The target was actin-related protein 2: MDSQGRKVVVCDNGTGFVKCGYAGSNFPEHIFPALVGRPIIRSTAKVGNIEIKDLMVGDEASELRSMLEVNYPMENGIVRNWDDMKHLWDYTFGPEKLNISSRNCKILLTEPPMNPTKNREKIIEVMFETYQFAGVYIAIQAVLTLYAQGKKKKSQKYNF

The starting design was a 64-residue helical minibinder: DDDEEIVRFLLNQVKMALKKDASVEQLYEFLKTLKFMLKITDNPDLRKEIRKVIREVKEKIKSQ

The site was a largely hydrophobic surface, formed by the target's strand residues Val8, Val10, Leu108 and Tyr137 through Ile140, the adjoining stretch from Ala142 to Tyr147, and the loop around Ala23 and Asn26. Lys106 lay at one edge. The binder laid its first two helices across this surface. All structures and binding outcomes here came from computation, and none was measured.

The first mutant combined D3Y and F30M. The binder's Asp3 had formed a salt bridge with the target's Lys106 and a hydrogen bond to its Tyr137, while Phe30 had rested on the target's Ala142 and Val143. Predicted binding trailed that of the parent sequence. No reliable pose emerged, and either the lost charge or the lost ring at position 30 could have been responsible.

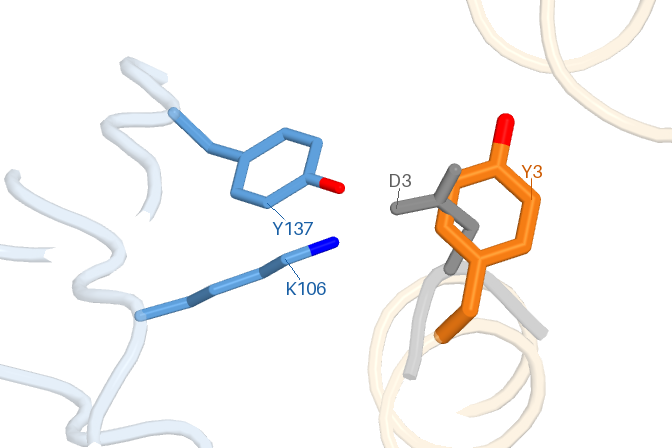
D3Y laid onto the earlier pose near the target's Lys106 and Tyr137, with the old side chain gray, the new one orange and target residues blue. Throughout, dashed lines are the polar contacts of just the one model drawn; the text goes by what most predictions agree on, which may be fewer bonds.

I6M and Q13R altered the first helix. Ile6 had lain against the target's Val8 and Tyr137, and Gln13 had hydrogen-bonded to its Asn26 and Leu146 backbone while touching its Val143 and Leu144. Modelled binding worsened sharply, and the binder could not be placed with confidence. Perhaps the longer side chains fitted poorly, arginine also bringing charge to a greasy surface.

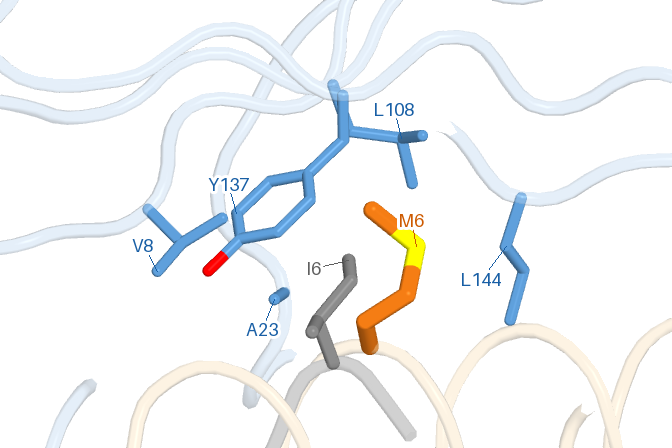
I6M with the target's Val8, Leu108 and Tyr137.

V14F replaced a valine that only grazed the target's Val143. It greatly weakened predicted binding and left the pose uncertain. Since this mutation came alone, the likely lesson was that position 14 had no room for an aromatic ring.

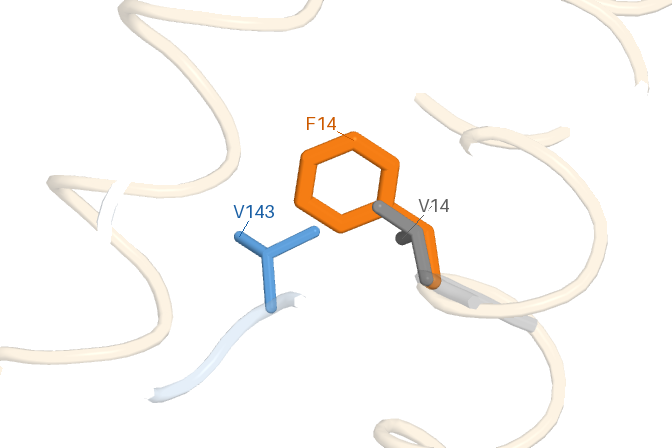
V14F laid onto the earlier pose beside the target's Val143.

D2N came with F9W. The binder's Asp2 had touched the target's Lys106 and paired with its Arg6, and Phe9 had nestled among the target's Val10, Ala23, Leu108, Leu144 and Tyr147. This mutant was predicted to bind less tightly than the parent sequence, with no dependable pose. Tryptophan may have overfilled the pocket, though a salt bridge was removed as well.

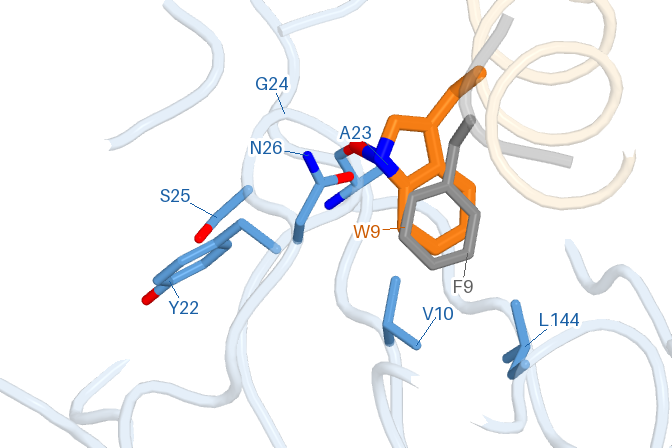
F9W with the target's Val10, Ala23 and Leu144.

E29Q and T33Q changed the second helix, where Glu29 had touched the target's Ile140 and Thr33 its Val143. They appeared to leave predicted affinity much higher, and both were carried forward. Gln29 still met Ile140, while Gln33 kept Val143, reached the target's Ala139 and hydrogen-bonded to the Ile140 backbone. Elsewhere, the binder's Val14 settled onto Val143, its Asp3 lost the salt bridge, and its Asp2 moved near the target's Ser3 and Asp2. The new backbone bond and the removal of charge beside a hydrophobic residue could both have helped.

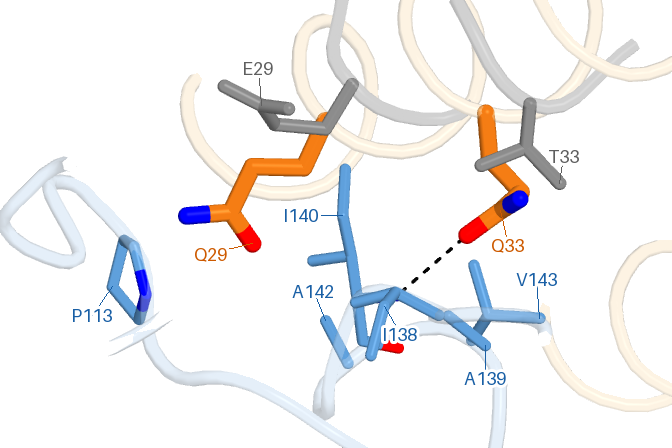
T33Q and E29Q with the target's Ala139, Ile140, Ala142 and Val143.

F9A and N12W changed the pocket phenylalanine and an asparagine that just brushed the target's Asn26. With these mutations, engagement was expected to be severely impaired. No trustworthy pose was found. Alanine would probably have left the pocket empty, although the bulky tryptophan may have added to the loss.

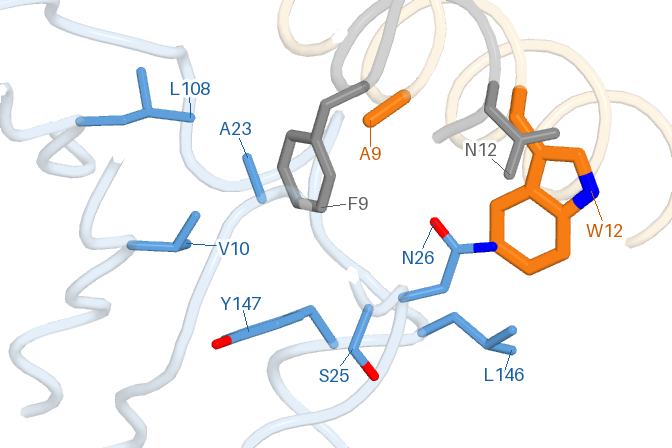
F9A and N12W laid onto the earlier pose near the target's Val10, Ala23, Asn26 and Leu108.

F9Y revisited that pocket, together with V14G at the contact with the target's Val143. Predicted binding fell far behind that of the parent sequence, and the placement was unresolved. A hydroxyl may be costly to bury among nonpolar side chains, and glycine both removes a contact and tends to loosen a helix.

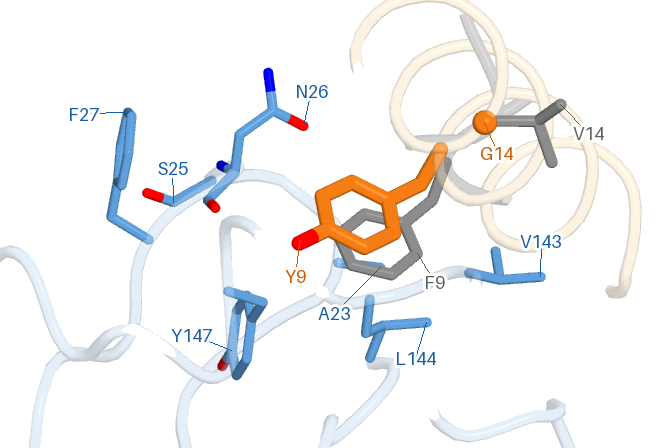
F9Y and V14G laid onto the earlier pose near the target's Ala23, Val143, Leu144 and Tyr147.

E5I replaced a glutamate that touched the target's Met1 and Ala23 and hydrogen-bonded to the Met1 backbone. Computed binding improved, and the mutation was kept. Ile5 retained only Ala23. The binder's Asp2 left the target's Ser3 and like-charged Asp2 and formed a salt bridge with its Lys106. A nonpolar partner probably suited Ala23, and the better charge pairing may have contributed.

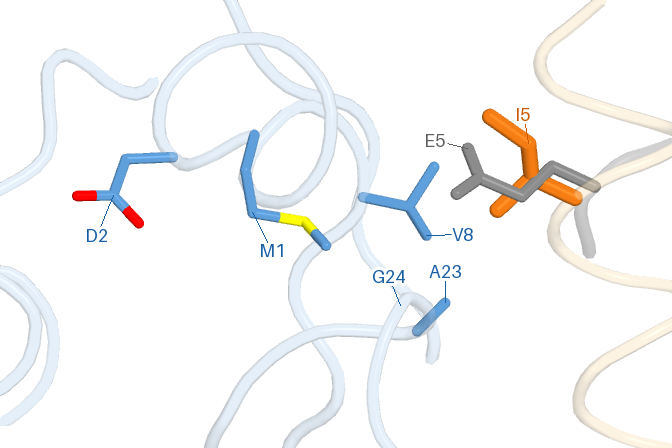
E5I with the target's Met1, Asp2 and Ala23.

N12H and Q29F followed. Asn12 now lay against the target's Asn26, and Gln29 against its Ile140 and Ala142. The pair markedly weakened predicted binding. Without a credible pose, I could only suspect that one of the rings was too bulky for its place.

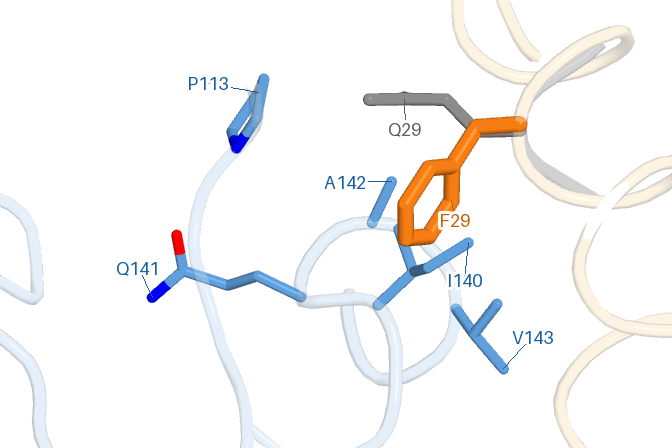
Q29F laid onto the earlier pose near the target's Pro113, Ile140 and Ala142.

D2T and A17S changed the aspartate paired with the target's Lys106 and an alanine at the fringe of its Leu146. The mutant was modelled as binding far less tightly than the parent sequence. The binder shifted: Thr2 touched the target's Val8 and hydrogen-bonded to Lys106, while Ser17 skimmed its Ala142 and Val143. A neutral hydrogen bond may have been a poor substitute for the salt bridge, but the serine and the shift confounded that reading.

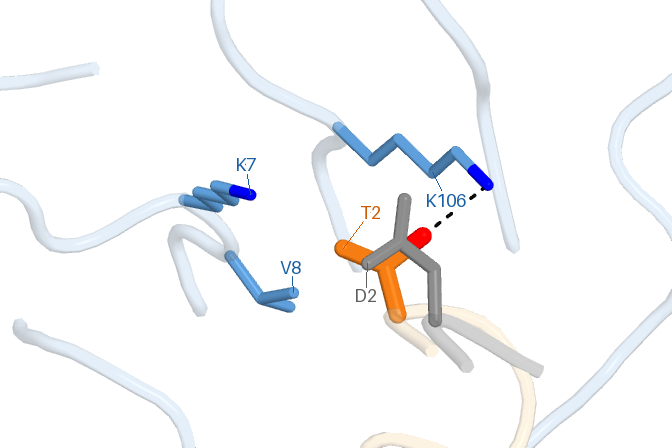
D2T with the target's Lys7, Val8 and Lys106, the old binder laid onto the new pose.

L10N and Q33E altered a leucine resting on the target's Leu108 and the glutamine bonded to its Ile140 backbone. They seemed to leave computed affinity much lower, with no settled pose. Asparagine put a polar group into a hydrophobic contact, and glutamate cannot donate a hydrogen bond as glutamine does, so either could have been costly.

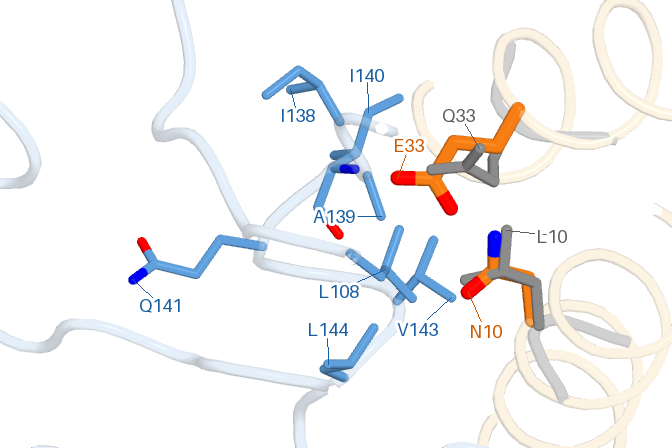
Q33E and L10N laid onto the earlier pose near the target's Leu108, Ala139, Ile140 and Val143.

Q13P was paired with Q29E. Gln13 now bonded to the target's Asn26 backbone and touched its Val143, Leu144 and Tyr147, while Gln29 lay on its Ile140 and Ala142. Engagement was predicted to suffer badly, and the binder found no clear position. Proline in mid-helix was the likelier cause, since the starting design had docked with glutamate at 29.

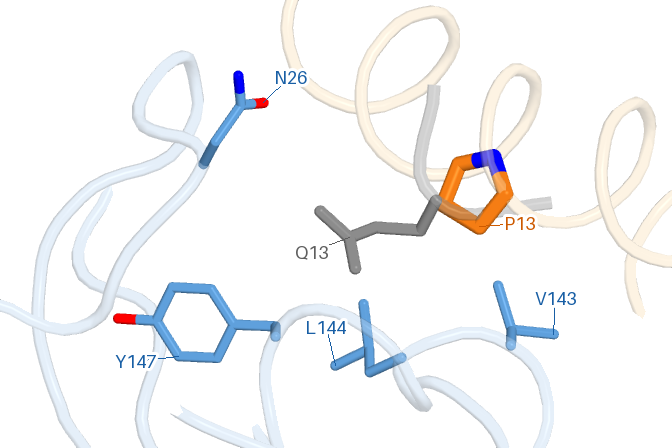
Q13P with the target's Asn26, Val143, Leu144 and Tyr147.

K20G removed a loop side chain that leaned on the target's Leu146. Predicted binding fell well short of that of the parent sequence. Gly20 made no lasting contact, and the binder's Leu10, Gln13 and Val14 lost the target's Leu108, Tyr147 and Val143, respectively. Lysine's aliphatic stem may have held this end down, and glycine may also have slackened the loop.

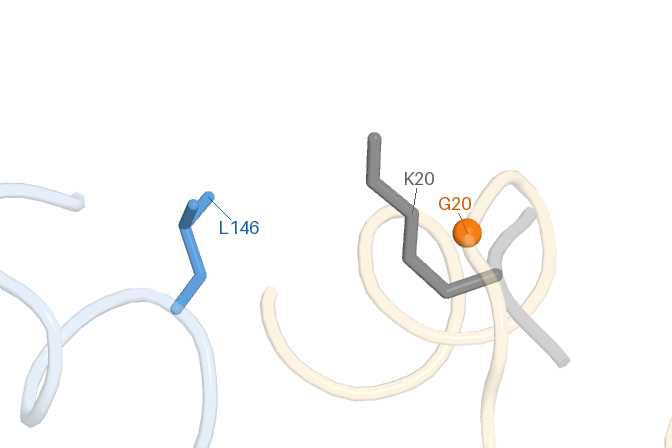
K20G beside the target's Leu146.

K20S changed the same lysine, alongside Q26L at a glutamine that scarcely reached the target's Ala142 and Thr145. Modelled binding worsened. Ser20 also failed to hold the target's Leu146. Leu26 met Ala142, but the binder's Phe30 lost it, and its Gln13 gained a bond to the target's Tyr147 backbone. The result again suggested that position 20 needed reach.

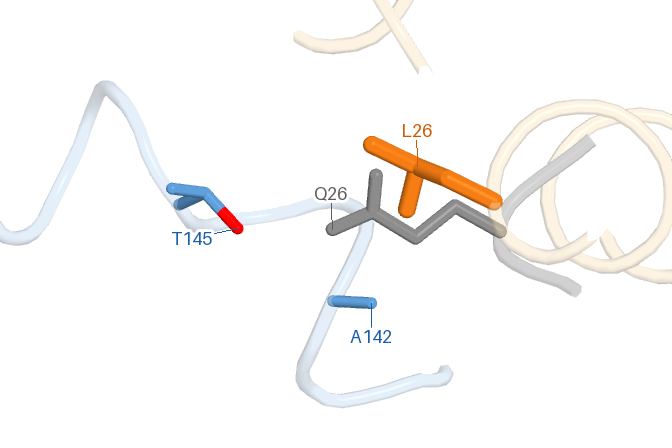
Q26L with the target's Ala142 and Thr145.

Q13R and Q26F replaced the glutamine bonded to the target's Asn26 backbone and the one skirting its Ala142. Together they weakened predicted binding substantially. Arg13 kept that bond and the target's Val143 but lost its Leu144 and Tyr147, while Phe26 settled on Ala142. The binder's Phe9 and Lys20 also let go of the target's Tyr147 and Leu146, respectively. The larger side chains may have pried this edge open.

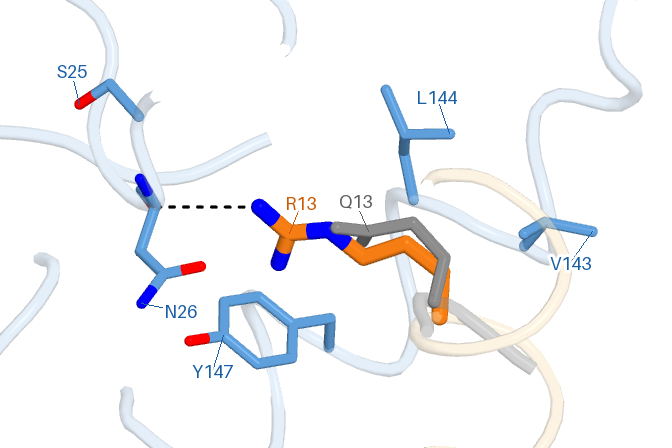
Q13R with the target's Asn26, Val143, Leu144 and Tyr147.

I6V and Q29N shortened two side chains, one facing the target's Val8 and Tyr137, the other its Ile140 and Ala142. The mutant was expected to bind much less tightly than the parent sequence, and its pose was unreliable. Asparagine, shorter and less comfortable in helices than glutamine, may have failed to cover Ile140.

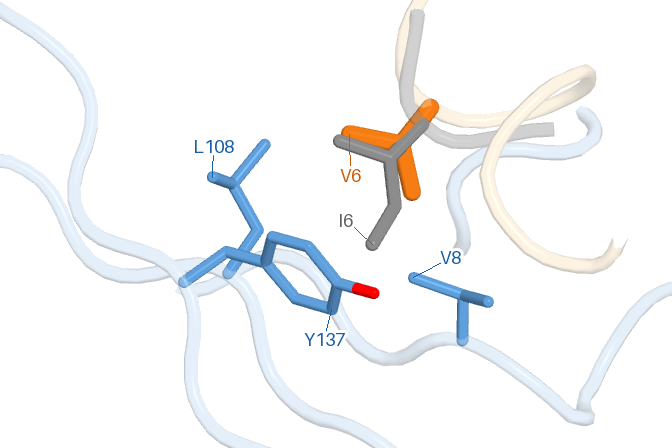
I6V laid onto the earlier pose near the target's Val8, Leu108 and Tyr137.

I6V was also combined with I40L, at an isoleucine that made only glancing contact with the target's Tyr137. The pair appeared to leave predicted affinity higher, and both were kept. Val6 preserved the isoleucine's contacts with the target's Val8 and Tyr137, and Leu40 settled against Tyr137. The binder's Asp3 gained a backbone hydrogen bond with that tyrosine, while its Asp2 reached the target's Val8 and its Met16 the target's Phe27. Closer packing around Tyr137 was a plausible cause, though neither mutation was isolated. Valine's acceptance here pointed toward Q29N as the previous mutant's problem.

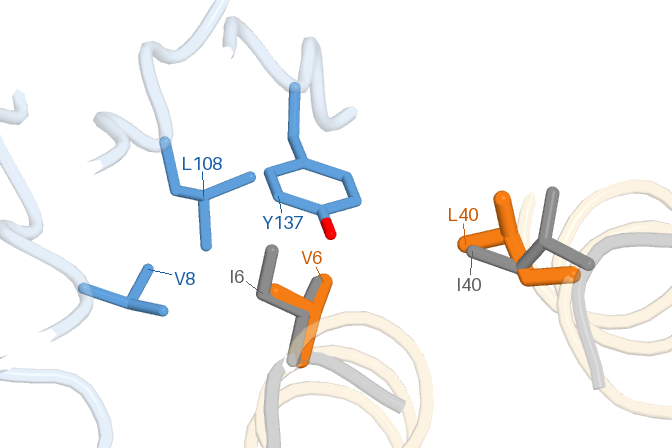
I6V and I40L with the target's Val8, Leu108 and Tyr137.

The best design carried E5I, I6V, E29Q, T33Q and I40L, and was predicted to bind far better than the starting design, with a confidently modelled interface: DDDEIVVRFLLNQVKMALKKDASVEQLYQFLKQLKFMLKLTDNPDLRKEIRKVIREVKEKIKSQ

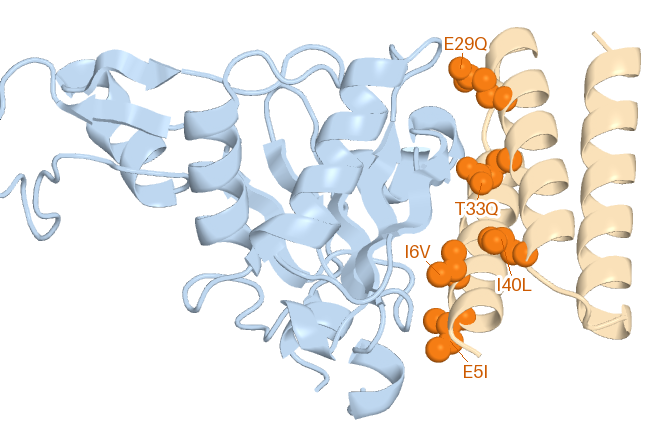
The whole final complex, with the target pale blue, the binder pale orange and the side chains that differ from the start as orange spheres.

For this target, the predictions favored a closely fitted hydrophobic core: binder Phe9 in the pocket lined by the target's Val10, Leu108 and Leu144, Leu10 beside it, and Val14 and Phe30 on the target's Val143. They favored aliphatic side chains at binder position 5, facing the target's Ala23, and at 6 and 40, around its Tyr137. Glutamine suited positions 13 and 33, where it combined packing with a bond to the target's backbone, and position 29, over its Ile140. At the ends, the models favored binder Asp2 by the target's Lys106, Asp3 by its Tyr137, and a long side chain at 20 reaching its Leu146. They disfavored a ring at 14 and glycine at 20. Less certainly, because these came in pairs, they also argued against replacing Phe9, putting arginine or proline at 13, or bringing polar groups or charge into the hydrophobic contacts.